Side-chain replacements in a nanobody against a Micromonas LYR protein

The target is the Complex 1 LYR protein domain-containing protein from Micromonas: MGTPRLSGLARQALSLHRALLRAARRKSPEARAGIEAAIRAEFERHRHLDPRDLQAVEHRIRAGRKKLALIDDPNVVAASGMSR

The starting binder is a nanobody (VHH): QVQLVESGGGLVQPGGSLRLSCAASGFTISDFYMYWVRQAPGKGPEWLSHMDGSSGITKYTDSVKGRFTISRDNAKNTLYLQMNSLKPDDTAVYYCVAIIPVAPAFRYWGQGTQVTVSS

The predicted pose of the binder on its target:
């Protein structure tokens, strides 16, 4: 595909990523680094996902939104593996 | 629409230098994981270097570490690859690739720029 448009799911994913970064910027340098490392780890874990498998893509976006809610918890110090 | 346009390739002698550019439109490059990938004739793609979005953390494959430097100019929405000490084995088409970090299934490729290292 020469010049693809962002799909609705791609836009949702990008919006989620921006929200994760905004949340991380509100944290200490140590917690921020942990959150960014967890995002990279999740990226590597799922980089083979077929974009045509819409159910799997939607599942990953929902999982990311749950992790965002945990990060917005003011008690989160580090987000290793997106659990804390 | 998403578009990536590579430029700066060409013919260069061994030991020479080139700087590749990747101009992006339709999205902000700091929101993406940005990669340089090359493909030589008859070989699979080689993922050379990347720069993480807002953190700016960089990584390199062993074959180019110390010779190539990835960088970006967010004001110009442009990614760069500085290529020094070029060798004939570096001859390939070079692509820039943008990947959405939380949804890596969404990958956007440029058209590529040819680099030829030859005496």
């Amino acid at each position: 595909m020469g010049t693809p448009r962002l799909s609705g799911l791609a836009r949702q994913a990008l919006s989620l990523h921006r929200a994760l970064l905004r949340a991380a910027r509100r944290k200490s340098p140590e917690a921020r680094a942990g959150i960014e490392a967890a995002i990279r780890a999740e990226f590597e874990r799922h980089r083979h996902l077929d974009p045509r498998d819409l159910q799997a893509v939607e599942h990953r976006i929902r999982a990311g939104r749950k992790k965002l809610a945990l990060i917005d918890d003011p008690n989160v110090v580090a987000a290793s593996g997106m659990s804390r | 629409q998403v578009q990536l346009v590579e430029s700066g390739g060409g013919l260069v002698q061994p030991g020479g230098s080139l700087r590749l550019s990747c101009a992006a439109s339709g999205f902000t490059i700091s929101d993406f994981y940005m990669y340089w990938v090359r493909q030589a004739p008859g070989k699979g793609p080689e993922w050379l270097s990347h720069m993480d979005g807002s953190s700016g953390i960089t990584k390199y494959t062993d074959s180019v570490k110390g010779r190539f430097t990835i960088s970006r100019d967010n004001a110009k929405n442009t990614l760069y690859l500085q290529m020094n000490s070029l060798k004939p084995d570096d001859t390939a088409v070079y692509y820039c690739v943008a990947i959405i970090p939380v949804a890596p299934a969404f990958r956007y490729w440029g058209q590529g720029t040819q680099v030829t290292v030859s005496s």

The site combines helical residues of the target, including A10, A13, L14, R18, R40 and F43, with loops around its L6 and P51. Nonpolar surfaces lie among charged side chains, and the nanobody meets them with all three CDR loops. Residues are numbered sequentially along each chain, without an antibody numbering scheme.

Every structure and binding verdict here is predicted, and none is measured. Each candidate is built on the baseline, the best design so far, and compared with it. Replacements carry forward only when the candidate ranks better.

The first candidate pairs Y33E in CDR1 with F106W in CDR3, and it ranks far worse. In the baseline, Y33 lies against target R40 and F43 and hydrogen-bonds to the R40 backbone, while F106 touches target L9, A10 and V57. The candidate has no reliable predicted placement. Losing one ring or enlarging the other could each be responsible.

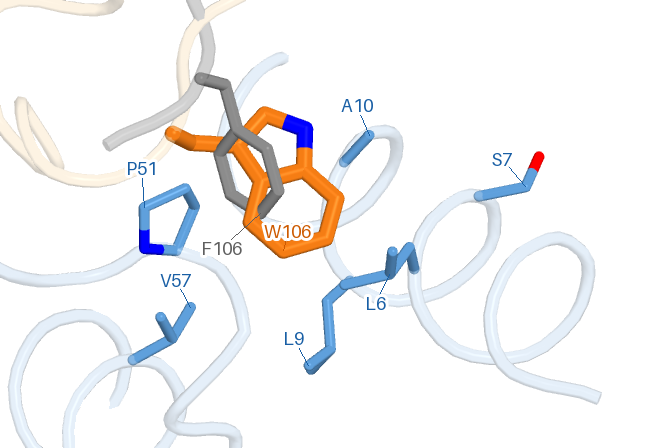
F106W is shown with the old side chain in gray, the new one in orange, and target residues including L9, A10 and V57 in blue. Throughout, dashed lines are the polar contacts of just the one model drawn; only those that persist from model to model count as bonds in the text.

With F32W in CDR1, the modelled interaction gets weaker. F32 rests on target L14, and the tryptophan version cannot be positioned with confidence. The larger indole may fit poorly where a phenyl ring already covers the leucine.

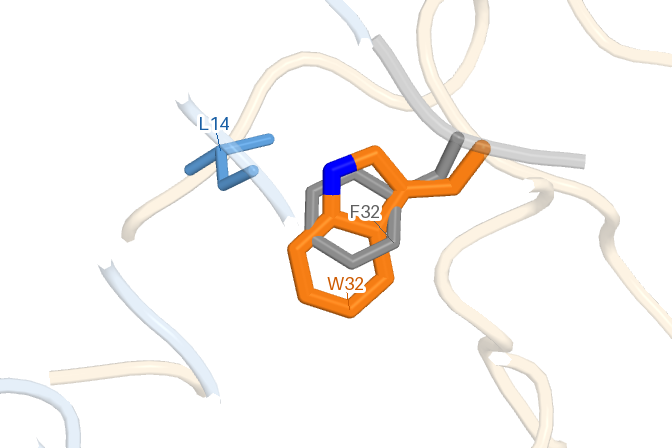
F32W is shown beside target L14.

Combining Y33D in CDR1 with I99F in CDR3 is expected to give a much weaker binder. Both original residues touch target F43, and no trustworthy complex emerges for the pair. Aspartate might seem a natural partner for target R40, but it is too short and polar to reproduce the packing of tyrosine. This candidate alone cannot separate that loss from the effect of I99F.

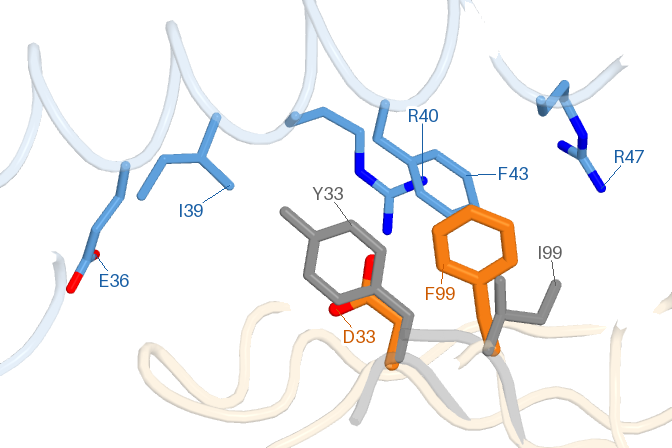
Y33D and I99F are laid onto the earlier design's pose, near target R40, F43 and R47.

A105M, in CDR3, ranks better. Alanine touches only target L49 and P51, whereas methionine keeps both and extends to D50, V57 and R60. Nearby, binder F106 gains contact with target P51, and binder R107 gains a hydrogen bond to the backbone of target L49. The long, flexible side chain probably fills space that alanine leaves empty. This candidate becomes the baseline.

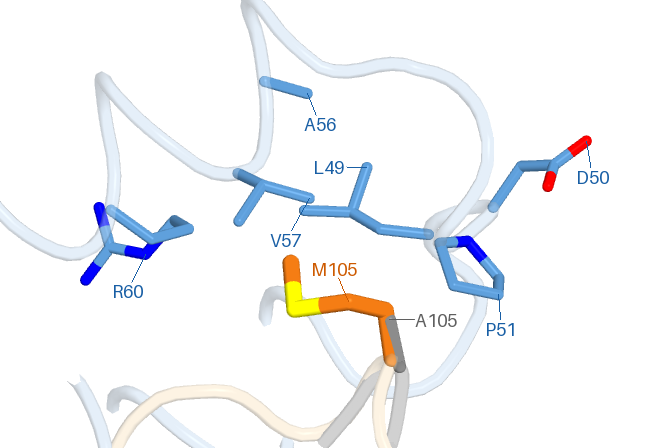
A105M is shown among target L49, D50, P51, V57 and R60.

The replacement Y108E, at the end of CDR3, makes the modelled interaction much weaker. Y108 lies against target L6, and with glutamate there the binding geometry is uncertain. A carboxylate is presumably a poor substitute for an aromatic face next to leucine.

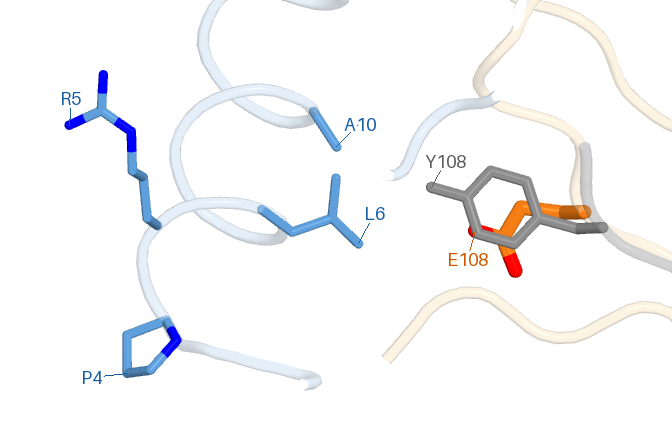
Y108E is shown near target P4, R5, L6 and A10.

A candidate carrying P104Y in CDR3 ranks far worse. The proline nestles against target F43, H46 and R47, and the prediction finds no dependable arrangement with tyrosine. Proline is compact and restricts the backbone, so the replacement may both crowd the site and loosen the loop.

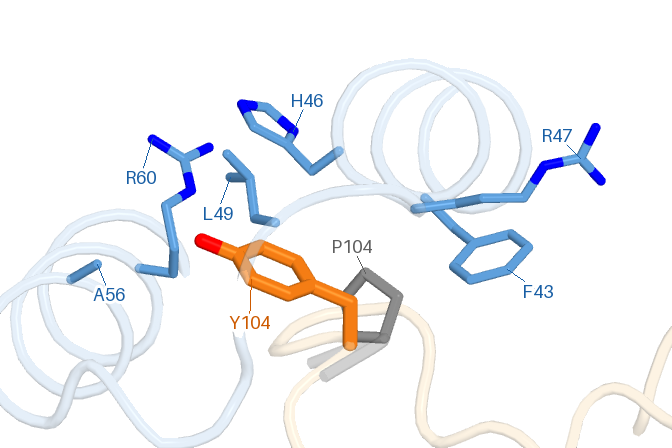
P104Y is shown with target F43, H46, R47 and their neighbours.

Made alone, Y33E in CDR1 is expected to yield a much weaker binder. The ring that meets target R40 and F43 is gone, and the nanobody has no convincing placement. Y33E is therefore damaging even without F106W. The inference is that an opposite charge near the arginine cannot make up for lost aromatic packing.

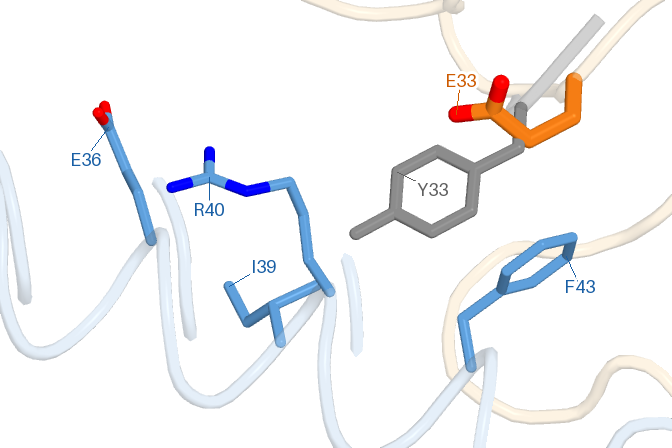
Y33E is shown facing target E36, I39, R40 and F43.

When Y35I in CDR1 accompanies F106Y in CDR3, the candidate ranks far worse. In the baseline, Y35 hydrogen-bonds to target R40 and touches F43, while F106 sits among target L9, A10, P51 and V57. An isoleucine side chain cannot form that bond, and tyrosine brings a hydroxyl to a nonpolar patch. Either could matter, and there is no reliable structure to distinguish them.

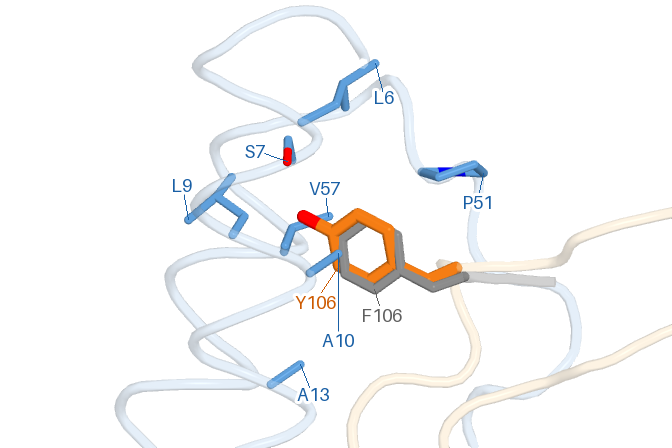
F106Y is shown among target residues including L9, A10, P51 and V57.

The modelled interaction gets weaker with V102L in CDR3. Valine contacts target A13, L16 and H17, whereas leucine trades A13 for L20. Binder M105 also loses target R60, and binder R107 loses its bond to the target L49 backbone. The longer side chain appears to shift the loop, disturbing contacts several residues away.

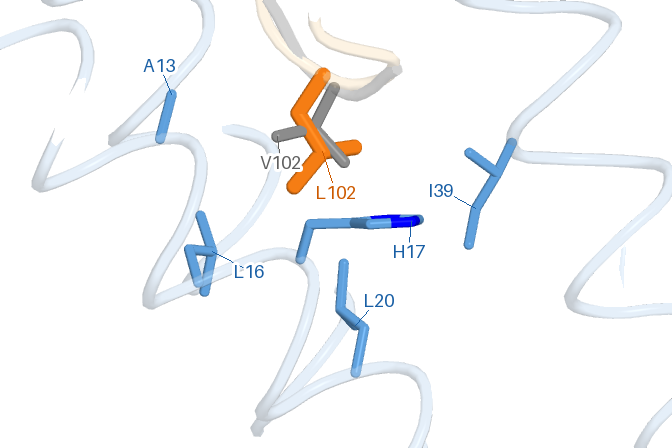
V102L is shown against target A13, L16, H17 and L20.

Together, S54Y in CDR2 and I99F in CDR3 are expected to make a stronger binder. Tyrosine keeps serine's contact with target L21 and reaches E36, while phenylalanine takes over isoleucine's place against target F43. Binder Y35 gains a hydrogen bond to target R47. Broader coverage, aromatic pairing or both may account for the gain, and both replacements enter the baseline. Since I99F is acceptable here, Y33D is the likelier cause of the earlier drop.

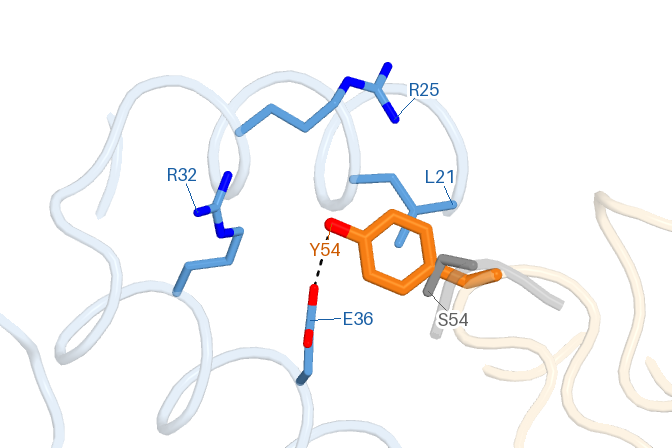
S54Y is shown near target L21, R25, R32 and E36.

I100V, in CDR3, ranks worse. Isoleucine spans target A10, A13 and L14, and valine, one carbon smaller, no longer reaches A10. Binder Q1 picks up target R5, but binder Y35, Y54 and F106 lose their respective links to target R47, E36 and A13. The full length of isoleucine seems to help seat the nanobody.

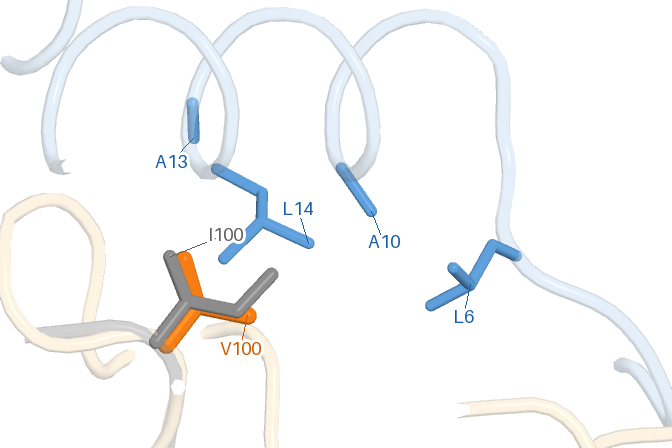
I100V is shown beside target L6, A10, A13 and L14.

With M105K in CDR3, the modelled interaction becomes much weaker. Methionine lies along target L49, D50, P51, V57 and R60, and the lysine version finds no well-defined position. The two side chains have similar reach, so charge is the likely problem. Although target D50 is close, lysine would also face nonpolar residues and the positive R60.

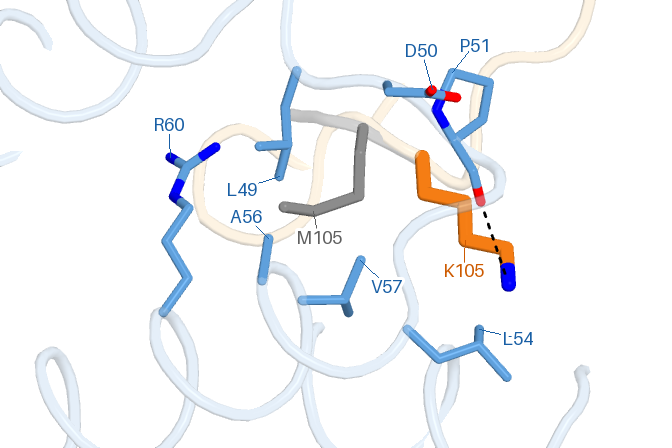
M105K is shown among target L49, D50, P51, V57 and R60.

The candidate with D31N in CDR1 is expected to be a weaker binder. Aspartate forms a salt bridge with target R18. Asparagine instead touches target L21 and makes a backbone hydrogen bond with target H17. These new contacts apparently do not repay the loss of the charge pair.

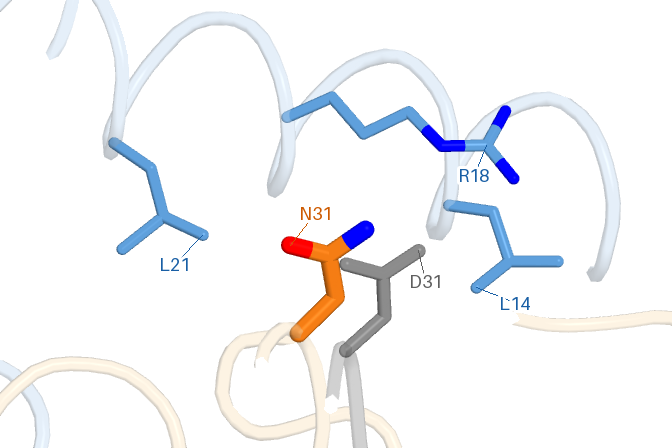
D31N is shown near target L14, R18 and L21.

Y33F in CDR1 and F106V in CDR3 together rank far worse. In this baseline, Y33 rests against target R40 and F43, and F106 covers target L9, A10, A13, P51 and V57. The candidate's geometry is too uncertain to read. Valine would probably leave much of that patch uncovered, but a cost from removing the Y33 hydroxyl cannot be excluded.

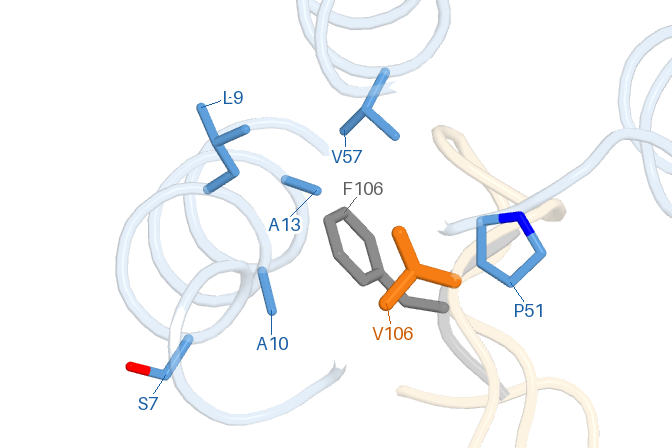
F106V is shown with target L9, A10, A13, P51 and V57.

Pairing D31E in CDR1 with A103L in CDR3 makes the modelled interaction much weaker. Glutamate retains the salt bridge to target R18 and adds a backbone hydrogen bond with H17. Binder A103 only grazes target A13, whereas leucine presses against A13, R60 and I61. Meanwhile, binder V102 loses target L16, M105 loses target R60, and Y35 loses its bond to target R47. Leucine may be displacing its neighbours, though the longer acid could also contribute.

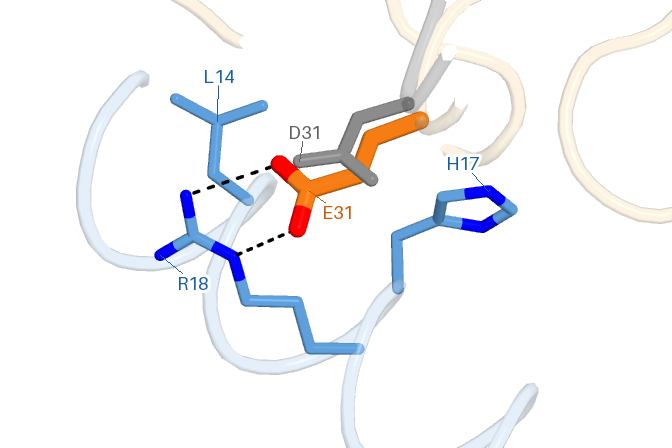
D31E is shown beside target L14, H17 and R18.

Y108M, in CDR3, ranks far worse. It removes the ring lying against target L6, and no credible binding arrangement is predicted. Since nonpolar methionine fares much as glutamate does, the position seems to depend on the shape or chemistry of tyrosine, beyond simple hydrophobicity.

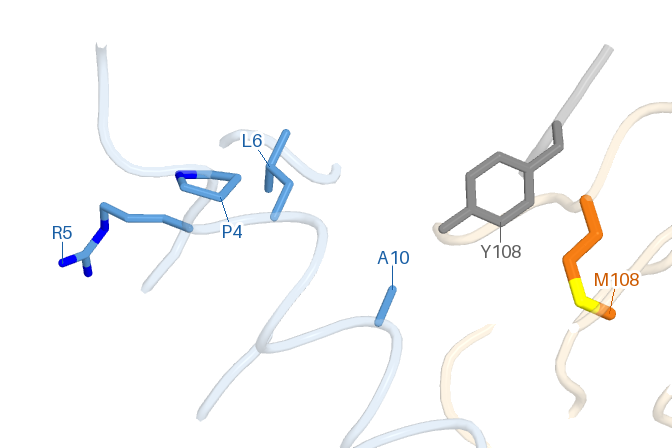
Y108M is shown near target P4, R5, L6 and A10.

With H50F in CDR2, the modelled interaction gets stronger. Histidine touches and hydrogen-bonds to target R40, while phenylalanine gives up the bond and contacts both R40 and F43. Binder D52 and I57 gain packing against target R40, and Y108 reaches target P4. In exchange, binder Y35 loses its bonds to target R40 and R47, and F106 loses target P51. Better packing around the arginine plausibly outweighs these losses, and H50F joins the baseline.

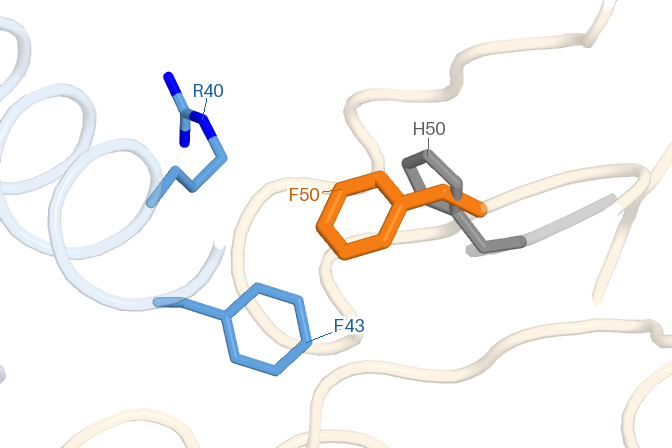
H50F is shown against target R40 and F43.

The best design carries H50F, S54Y, I99F and A105M, ranks far better than the start, and has a confidently predicted interface: QVQLVESGGGLVQPGGSLRLSCAASGFTISDFYMYWVRQAPGKGPEWLSFMDGYSGITKYTDSVKGRFTISRDNAKNTLYLQMNSLKPDDTAVYYCVAFIPVAPMFRYWGQGTQVTVSS

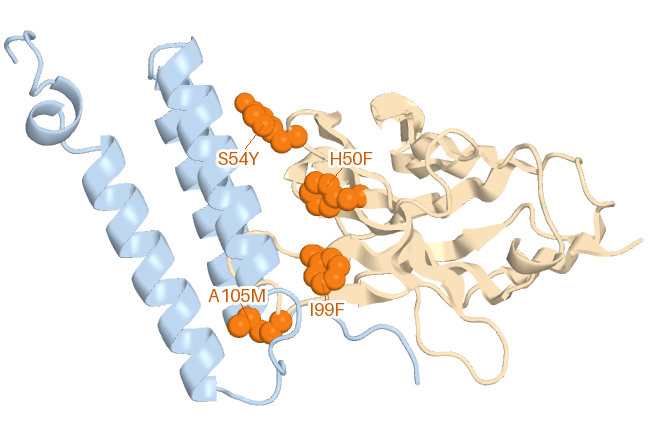
The whole final complex is shown with the target in pale blue, the binder in pale orange, and the side chains that differ from the start as orange spheres.

Against this target, the predictions favor an aromatic cluster around target R40 and F43, supplied by binder Y33, Y35, F50 and F99. Acidic residues complement it, with binder D52 pairing with target R40 and D31 with target R18. In the best design, binder Y54 also covers target L21, R25 and E36 and hydrogen-bonds to R25, although its benefit is not separated from that of F99.

In CDR3, they favor closely fitted, largely nonpolar side chains. Binder I100, V102 and F106 follow the target helix from L9 to H17, P104 sits by target F43 and H46, and Y108 covers target L6. Binder position 105 rewards a long, uncharged methionine reaching toward target V57 and R60.

The replacements to avoid are those that put an acid at binder position 33, lysine at 105, or glutamate or methionine at 108. Neutralizing D31, shortening I100, and enlarging F32, V102 or P104 are also disfavored. F106 is best retained, with the caution that its alternatives appear only alongside other replacements.